How does an antibody grip a surface where greasy aromatic rings lie among charged side chains and polar loops? Covering the rings shields them from water, but any polar group buried along the way needs a new partner. That is the problem posed by this site on a restriction endonuclease type IV Mrr domain-containing protein from Hyphomicrobiales.

The target sequence: MPQEVVRRWGLDARASFRLIGEQIDGSFEHRGTVYLIEAKWTNARTDAASLRSFQEKAGDGFEGTRGLFVSYSGFTVEGLHAFNAKRVILMDGMDVFHALWRRISLDEVIAAKFRRGTEERRPLIQVSELFPQ

The starting antibody Fv: VH: QVQLVQSGAEVKKPGESLKISCKGSGYTFTDYYMGWVRQKPGKGLEWVGIIDPRNSEARYSPSFQGLVTFSADKSSSTAYLQWSSLQASDTAIYYCARFRESGGIFILDVWGQGTTVTVSS VL: QSVLTQPPSASGTPGQRVTISCSGGSSNLEHLDINWYQQLPATAPKLLIYNNNERSSGVSDRFSGSKSGTSASLAISGLQSVDEADYFCAAFDLFKIRVLFGGGTKLTVL

Folding the sequences together gives this model.
Amino acid sequence: MPQEVVRRWGLDARASFRLIGEQIDGSFEHRGTVYLIEAKWTNARTDAASLRSFQEKAGDGFEGTRGLFVSYSGFTVEGLHAFNAKRVILMDGMDVFHALWRRISLDEVIAAKFRRGTEERRPLIQVSELFPQ
Amino acid sequence: QVQLVQSGAEVKKPGESLKISCKGSGYTFTDYYMGWVRQKPGKGLEWVGIIDPRNSEARYSPSFQGLVTFSADKSSSTAYLQWSSLQASDTAIYYCARFRESGGIFILDVWGQGTTVTVSS
Amino acid sequence: QSVLTQPPSASGTPGQRVTISCSGGSSNLEHLDINWYQQLPATAPKLLIYNNNERSSGVSDRFSGSKSGTSASLAISGLQSVDEADYFCAAFDLFKIRVLFGGGTKLTVL
């Protein structure tokens, strides 16, 4: 449901994006920082090769460009273990579910994940931990 | 062992209220959402909705919005489904089922035995 | 919303392989992970298959799931009389926070 991600998070109003099947590629601005976004809405976990490719794209942008990678089915253990980018934050389907359930905006999720995830080197620190009930 | 044990069968008349229960055991009750599923006689499964047992916040399927109320008592590890005014069309088996939302997987992994509700005049 | 469509019935004889289909119309299943539930006569449903093709704990390897394009399938090999049940495909609609159920397929072992 990549189109619903775009609508629910207001990316159509503040972002440049391209839909390619079950994937969103694009960019948006958040608190003065440009983010590259890739969102995969497939039944496959995102592997290390996909994450490295996204890291390279984020690294090739303007200085200070960051990345948001959303994978509905999550990430392989090898992908997460090998992942070392400090400018990329990750979301999985569980994160999306909890944000929708708790009515937490994308802006709030990004801020919390970036602060805690970067400081603790945990790019997939979950929404459920960041916003305990 | 993880179990969901539901209250016994109910026979009611139209307009009466009813509250049925689903008690969880063998796991931490507040770690999982609880789903409710209806099955009318001879029919398939219908989604009723889901409750967060920590604070009783719920989401209902549109066809049930305003017709039923979910609640939960975390001290007794029990979820409830209730009607303020039963209709004959509410005659069905009602299941509770534990909702798992981990690892990018969203499933109903453990089911109660069901509570048969019969509403007739 | 799109309804998951299943044939109302299926049948086979012991030892055969039977498949039960689940269709979401022209394109819906591309974005959905399909789960399968077994409901034996007069019992609660039980999870068989999740994430399209993964067996739940304790489920025989005679049961398998697959998804291709707009359709998903449950296959039962080496059919046994104890497999006689209703089978439901299901999916989770993340943005509406609801479970979608197929209409169910009654499997008869002849």
């Amino acid at each position: 449901m990549p189109q619903e991600v775009v609508r629910r998070w207001g990316l159509d109003a503040r972002a440049s994006f391209r839909l390619i099947g079950e994937q969103i590629d694009g960019s948006f601005e958040h608190r003065g920082t440009v983010y590259l976004i890739e969102a995969k809405w497939t039944n496959a976990r995102t592997d290390a090769a996909s994450l490295r490719s996204f890291q390279e794209k984020a690294g090739d942008g303007f200085e200070g460009t960051r990345g948001l990678f959303v994978s509905y089915s999550g990430f392989t253990v090898e992908g997460l273990h090998a992942f070392n980018a400090k400018r990329v934050i990750l979301m999985d389907g569980m994160d999306v579910f909890h944000a929708l359930w708790r009515r937490i905006s994308l802006d709030e999720v990004i801020a919390a994940k970036f602060r805690r995830g970067t400081e603790e080197r945990r790019p997939l620190i979950q929404v459920s931990e960041l916003f305990p009930q | 062992q993880v179990q969901l044990v539901q209250s016994g069968a109910e026979v009611k008349k139209p307009g009466e209220s009813l509250k049925i229960s689903c008690k969880g055991s063998g796991y931490t009750f507040t770690d999982y959402y609880m789903g409710w599923v209806r099955q009318k006689p001879g029919k398939g499964l219908e989604w009723v909705g889901i409750i967060d047992p920590r604070n009783s916040e719920a989401r209902y399927s549109p066809s049930f919005q305003g017709l039923v109320t979910f609640s939960a008592d975390k001290s007794s590890s029990t979820a409830y489904l209730q009607w303020s005014s039963l209709q004959a069309s509410d005659t069905a088996i009602y299941y509770c089922a534990r909702f798992r939302e981990s690892g990018g997987i969203f499933i109903l992994d453990v089911w109660g035995q069901g509570t048969t509700v019969t509403v007739s005049s | 919303q799109s309804v998951l469509t299943q044939p109302p019935s299926a049948s086979g004889t012991p030892g055969q392989r039977v498949t039960i289909s689940c269709s979401g119309g022209s394109s819906n299943l591309e974005h959905l992970d399909i789960n399968w539930y077994q409901q034996l006569p007069a019992t609660a449903p039980k999870l068989l298959i999740y994430n399209n093709n993964e067996r739940s704990s304790g489920v025989s390897d005679r049961f398998s799931g697959s998804k291709s394009g707009t359709s998903a399938s449950l296959a039962i090999s080496g059919l046994q009389s104890v497999d006689e049940a209703d089978y439901f495909c299901a999916a989770f609609d993340l943005f509406k926070i609801r479970v979608l159920f197929g209409g169910g397929t009654k499997l008869t072992v002849l």

All structures and binding outcomes here are computed, and none has been measured. The prefixes H: and L: mark the antibody's heavy and light chains, and unprefixed residues belong to the target. Numbering runs sequentially along each chain.

At the start, H:Tyr33 lies against Phe97 and Trp101 on a target helix, while L:Phe95 nestles among Met1, Glu4, Val5, Arg8, Trp41, Val96 and Leu100. Each candidate is made from, and compared with, the best design so far, called the reference.

Is H:Y33F/L:F95V predicted to be the better binder? No, it is predicted to be comparable, and the reference stands. Without its hydroxyl, the CDR-H1 ring still meets Phe97 and Trp101. In CDR-L3, valine gives up Val5, Trp41, Val96 and Leu100 but keeps the backbone hydrogen bond to Arg8. The contacts do not explain why that loss costs so little.

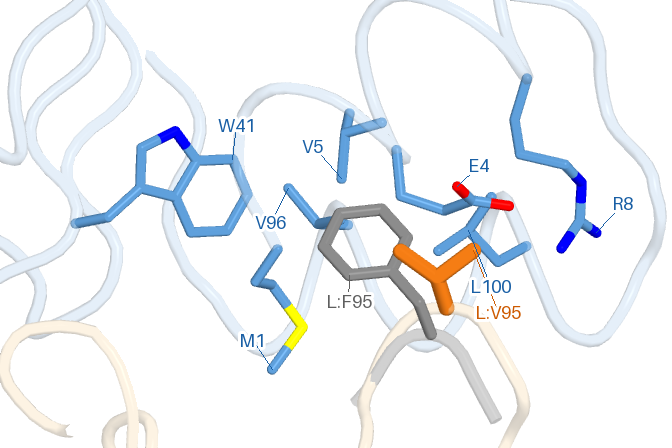
L:F95V beside target Met1, Glu4, Arg8, Trp41 and Leu100, with the old side chain gray, the new one orange and target residues blue. These views use one predicted model apiece and draw its polar contacts as dashes; the text counts only contacts that most of the models share.

What happens to predicted affinity when H:F106L/L:N52L is introduced? It holds steady, so neither mutation is kept. In CDR-H3, leucine stays on Phe97 and trades Tyr72 and Gly93 for Met94. Its neighbors lose Phe97 but pick up Met94 and Tyr72, which may even out the exchange. L:Leu52 only grazes Asn43, as the asparagine does.

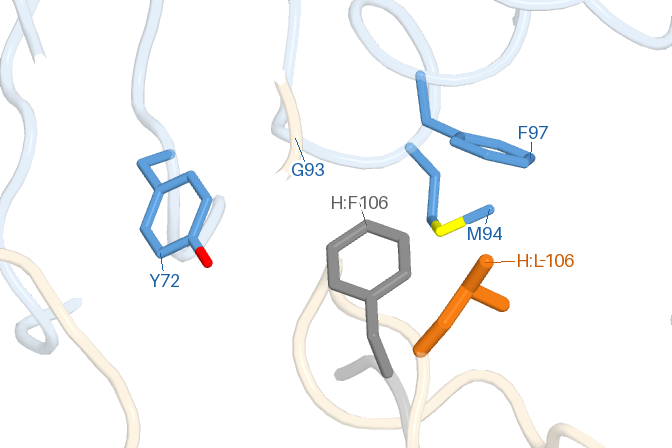
H:F106L with target Tyr72, Gly93, Met94 and Phe97.

Does H:G104V bring about stronger modeled binding than the reference? Yes, stronger binding is predicted, and this candidate becomes the reference. Glycine in CDR-H3 hardly reaches Tyr72, whereas valine rests against Ser73, Asp92, Gly93 and Met94. H:Glu101 and H:Phe106 also gain contact with Met94. This lone mutation earns the credit, probably because a compact branched side chain fills empty space and restrains a flexible loop.

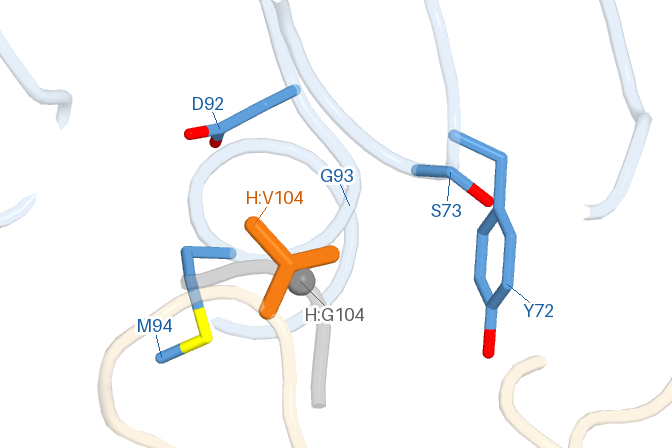
H:G104V among target Tyr72, Ser73, Asp92, Gly93 and Met94.

Is L:L94T/L:F95V expected to bind better? No, it is predicted to be far worse and is dropped. Threonine keeps Tyr72 and Phe97 but loses Trp41 and Val96, while the valine next door also lets go of Val96, along with Val5. Since the first candidate tolerates L:F95V, the trouble may lie in shrinking adjacent hydrophobic side chains together.

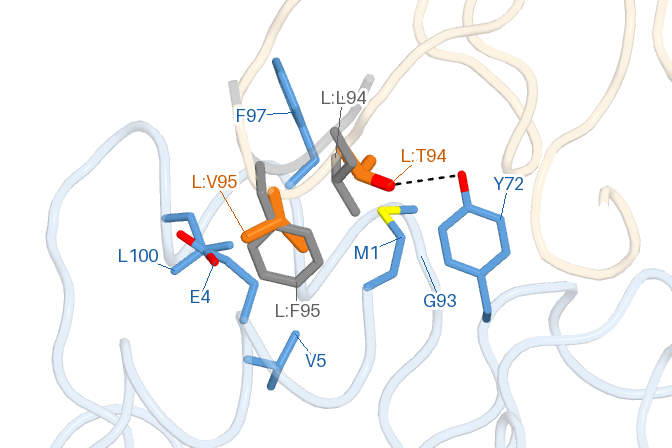
L:L94T/L:F95V near target Met1, Val5, Tyr72, Phe97 and Leu100.

How does computed affinity respond to H:Y33V? It falls sharply, and the tyrosine stays. Valine makes no lasting contact where the ring spans Phe97 and Trp101. The H:Asp52 hydrogen bond to Gln133 and the H:Glu57 salt bridge to Arg103 vanish too, suggesting that the ring helps seat neighboring CDR-H2.

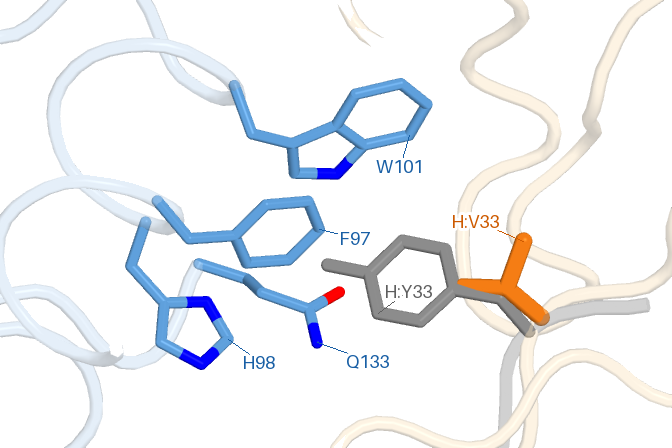
H:Y33V with target Phe97, His98, Trp101 and Gln133.

Does H:D52Y/L:D33K strengthen predicted binding? Yes, and both mutations enter the reference. In CDR-H2, tyrosine keeps Trp101 and replaces aspartate's hydrogen bond to Gln133 with packing. In CDR-L1, an aspartate that skims Asn43 and Tyr72 gives way to a lysine that lies against Tyr72 and hydrogen-bonds to Ser73. L:Asn52 gains a hydrogen bond to Asn43, and L:Glu30 no longer sits close to the like-charged Glu22. Longer reach and less repulsion may both help, though neither mutation can be credited alone.

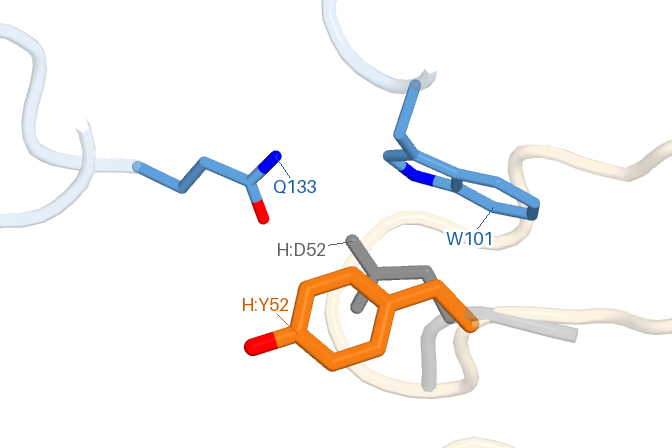
H:D52Y beside target Trp101 and Gln133.

Is H:Y33F/H:E57D predicted to improve on this reference? No, it comes out about level and is set aside. Phenylalanine again covers Phe97 and Trp101. The shorter aspartate still touches Trp101 but loses the salt bridge to Arg103, which suggests that this charge pair contributes little.

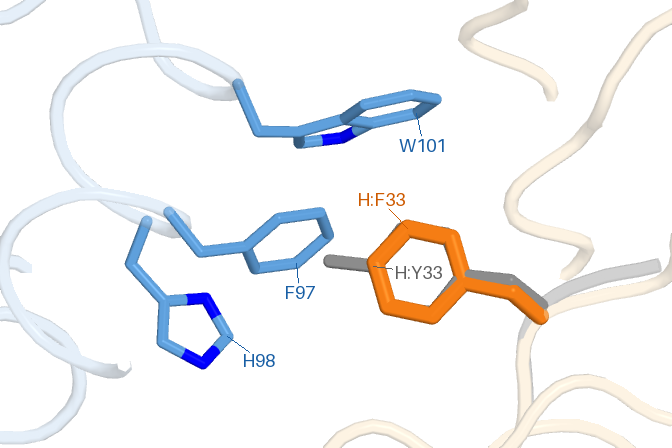
H:Y33F against target Phe97, His98 and Trp101.

What happens to modeled affinity with H:E57D/H:F106L/L:L94T? It rises, and all three mutations are carried forward. Aspartate keeps the Arg103 salt bridge this time. H:Leu106 retains only Phe97, giving up Tyr72 and Met94, while H:Val104 gains a backbone-to-backbone hydrogen bond with Met94. L:Thr94 loses Trp41 but holds Val96 and Phe97 and hydrogen-bonds to Tyr72.

Each mutation has already appeared in a candidate that brings no gain, so context matters. Perhaps leucine lets CDR-H3 settle, and threonine is affordable while L:Phe95 remains beside it.

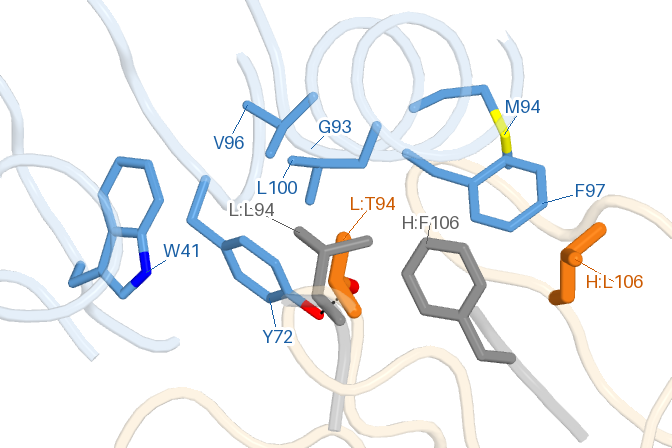
L:L94T/H:F106L among target Trp41, Tyr72, Met94, Val96 and Phe97.

Is H:Y52V/H:V104G/L:H31D predicted to be the better binder? No, it is predicted to be much worse and is discarded. In the reference, H:Tyr52 touches Trp101 and Gln133, H:Val104 sits by Gly93 and Met94, and L:His31 lies against Trp41, Thr42 and Tyr72. The candidate cannot be placed reliably on the target, so its contacts are unknown. Removing bulk from three loops at once is a plausible cause.

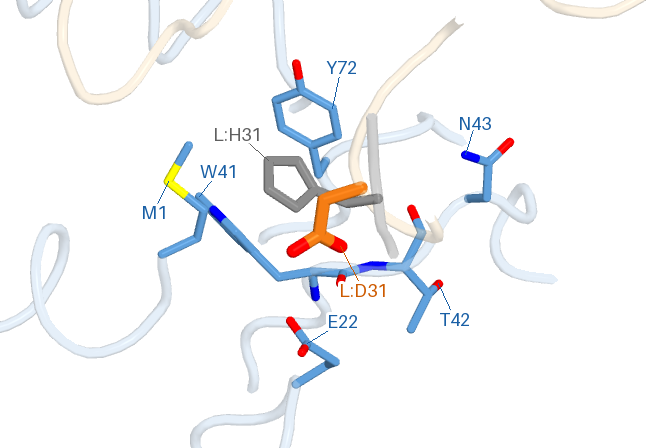
L:H31D, overlaid on the earlier design's pose, near target Glu22, Trp41, Thr42, Asn43 and Tyr72.

Where does predicted affinity go with H:A58T? It stays level, and alanine is retained. Either residue merely brushes Trp101 from CDR-H2. H:Arg54 gains contact with Gln133 and H:Arg59 a hydrogen bond to the Leu100 backbone, a reminder that added contacts need not add up to a better design.

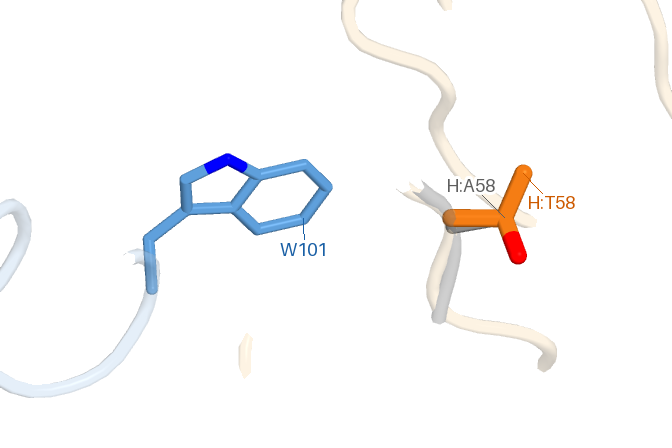
H:A58T near target Trp101.

Does H:I105V/L:D93H/L:K96R tighten binding in the model? No, predicted binding matches the reference, which stands. Valine touches Tyr72 just as isoleucine does. Histidine reaches Met1 where aspartate has no stable partner, and arginine loses lysine's faint contact with Glu4. These changes seem too conservative or peripheral to matter.

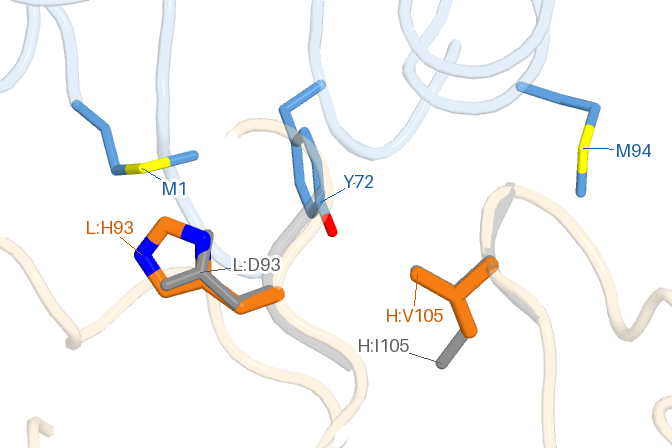
H:I105V/L:D93H with target Met1, Tyr72 and Met94.

Is H:D57P/L:N28F expected to outdo the reference? No, the prediction is comparable, and neither mutation is adopted. Proline keeps Trp101 but cannot pair with Arg103, again suggesting a dispensable salt bridge. Phenylalanine turns a glancing approach to Met1 into real packing, with no net benefit.

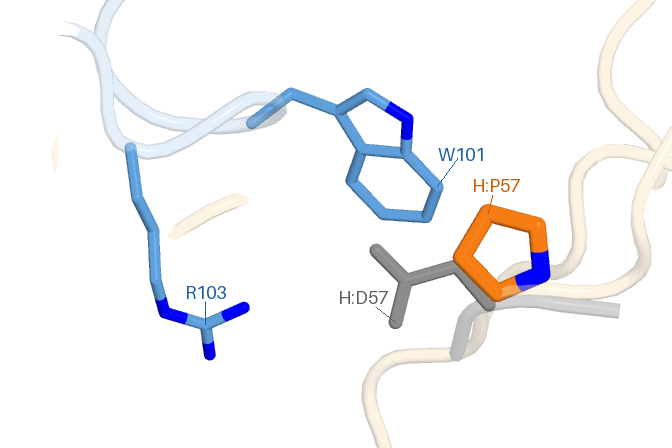
H:D57P beside target Trp101 and Arg103.

What does H:Y33N/L:F95Y do to computed affinity? It drops steeply, and the reference is unchanged. Asparagine hydrogen-bonds to Trp101 but loses Phe97, as well as the hydrogen bond that H:Tyr33 now makes to Gln133. L:Tyr95 leaves Glu4, Val5, Arg8, Val96 and Leu100 for Pro2, Tyr72 and a hydrogen bond to Glu22, perhaps because its hydroxyl needs a polar partner. H:Val104 also loses its bond to Met94. Either mutation could be responsible, and the new hydrogen bonds apparently fail to repay the lost packing.

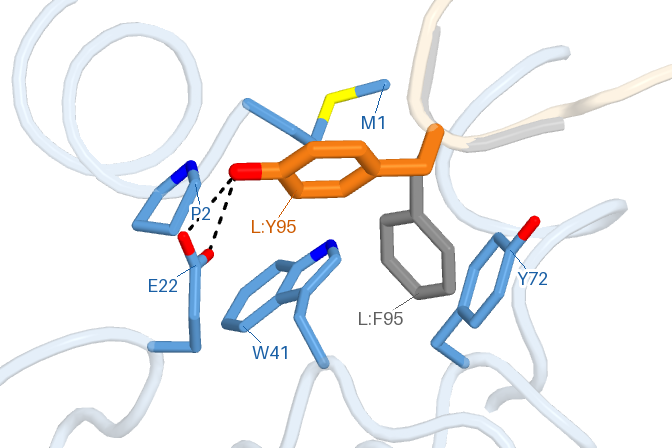
L:F95Y, with the old binder overlaid on the new pose, among target Met1, Pro2, Glu22, Trp41 and Tyr72.

Does H:Y33F/H:D57Y give stronger predicted binding? No, modeled binding weakens greatly, and the pair is rejected. Phenylalanine keeps Phe97 and Trp101 but cannot hydrogen-bond to Gln133. H:Tyr57 replaces the Arg103 salt bridge with packing and a hydrogen bond. Farther off, H:Val104 loses Gly93 and its Met94 bond, and H:Ile105 leaves Tyr72. Earlier candidates tolerate H:Y33F, so either the hydroxyl matters more in this reference or the bulky new tyrosine shifts the fit; the pair cannot separate these explanations.

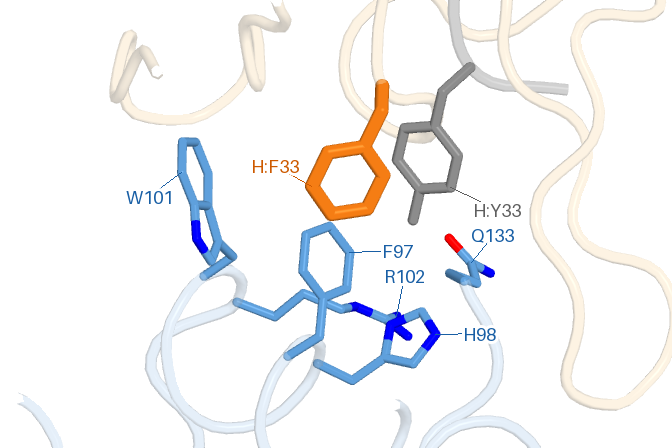
H:Y33F with target Phe97, His98, Trp101, Arg102 and Gln133.

Is H:L106Y/L:F95M/L:I97V predicted to bind more tightly? No, it is predicted to be far worse and is not kept. In the reference, H:Leu106 meets Phe97, L:Phe95 covers Val96 and Leu100, and L:Ile97 touches Leu100 and Trp101. No dependable arrangement emerges for the candidate, so it is only a guess that reshaping so much packing along one helix spoils the fit.

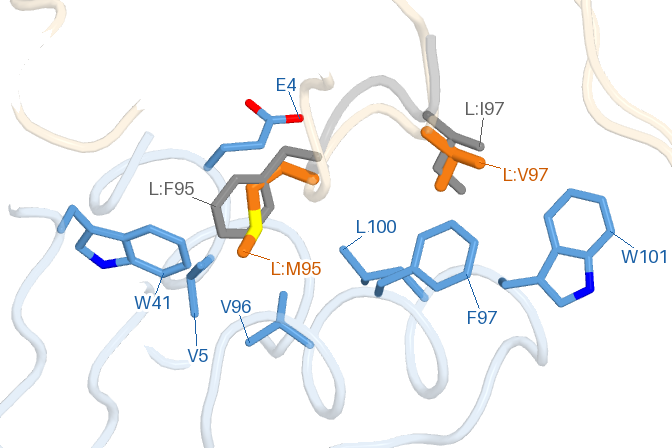
L:F95M/L:I97V near target Trp41, Val96, Phe97, Leu100 and Trp101.

What happens to expected affinity when H:Y52K/L:H31W/L:F95V is introduced? It holds steady, leaving the reference in place. Lysine keeps Trp101 but loses Gln133, and valine touches only Pro2, Glu4 and Val5. Tryptophan preserves histidine's contacts with Trp41, Thr42 and Tyr72 and the backbone bond to Asn43. Its larger ring might offset the losses, which include the H:Val104 bond to Met94, but the contacts do not settle this.

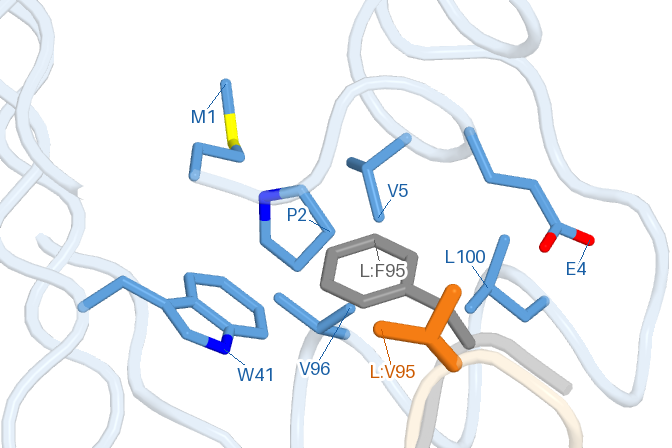
L:F95V among target Pro2, Glu4, Val5, Trp41, Val96 and Leu100.

Does L:S27N bring about stronger computed binding? No, predicted binding matches the reference, and serine stays. Serine only skirts Glu22 and asparagine finds no consistent partner, so this CDR-L1 position seems to lie outside the working interface.

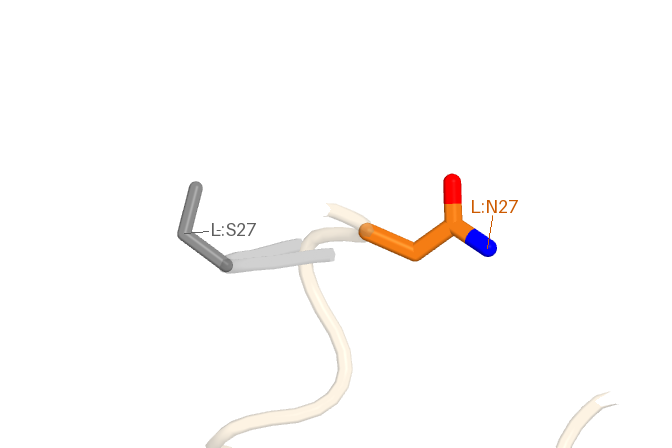
L:S27N, with the old binder overlaid on the new pose and no target residue near enough to draw.

The best design overall carries H:D52Y/H:E57D/H:G104V/H:F106L/L:D33K/L:L94T. It is predicted to bind far better than the starting antibody, and its interface is modeled with confidence.

Its sequence: VH: QVQLVQSGAEVKKPGESLKISCKGSGYTFTDYYMGWVRQKPGKGLEWVGIIYPRNSDARYSPSFQGLVTFSADKSSSTAYLQWSSLQASDTAIYYCARFRESGVILILDVWGQGTTVTVSS VL: QSVLTQPPSASGTPGQRVTISCSGGSSNLEHLKINWYQQLPATAPKLLIYNNNERSSGVSDRFSGSKSGTSASLAISGLQSVDEADYFCAAFDTFKIRVLFGGGTKLTVL

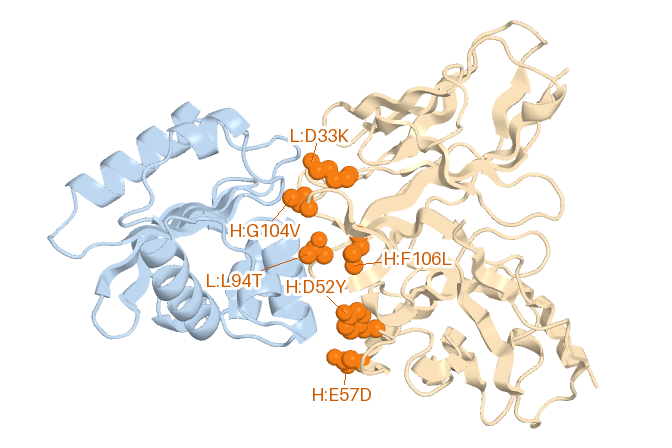
The whole final complex, with the target pale blue, the binder pale orange and side chains that differ from the start as orange spheres.

What, then, does this target want? The predictions favor hydrophobic cover for Phe97, Leu100 and Trp101, centered on an aromatic ring at H:33, most safely tyrosine, and supported by H:Ile50, H:Tyr52, H:Leu106, L:Phe92 and L:Ile97. They favor a compact branched residue at H:104 against Gly93 and Met94, the only gain traced to a single mutation. Along the target's loops, the preferred design offers a ring at L:31 and hydrogen-bonding side chains: L:Lys33 for Asn43 and Ser73, and L:Thr94 for Tyr72. Phenylalanine is the safest choice at L:95, although valine passes in some combinations.

The predictions argue against a small side chain at H:33, against shrinking L:Leu94 and L:Phe95 together without other changes, and against stripping bulk from several loops at once. Tyrosine at H:57, H:106 or L:95 deserves caution, though each appears only alongside other mutations. Little predicted affinity seems to depend on the Arg103 salt bridge or on fringe positions such as H:58 and L:27.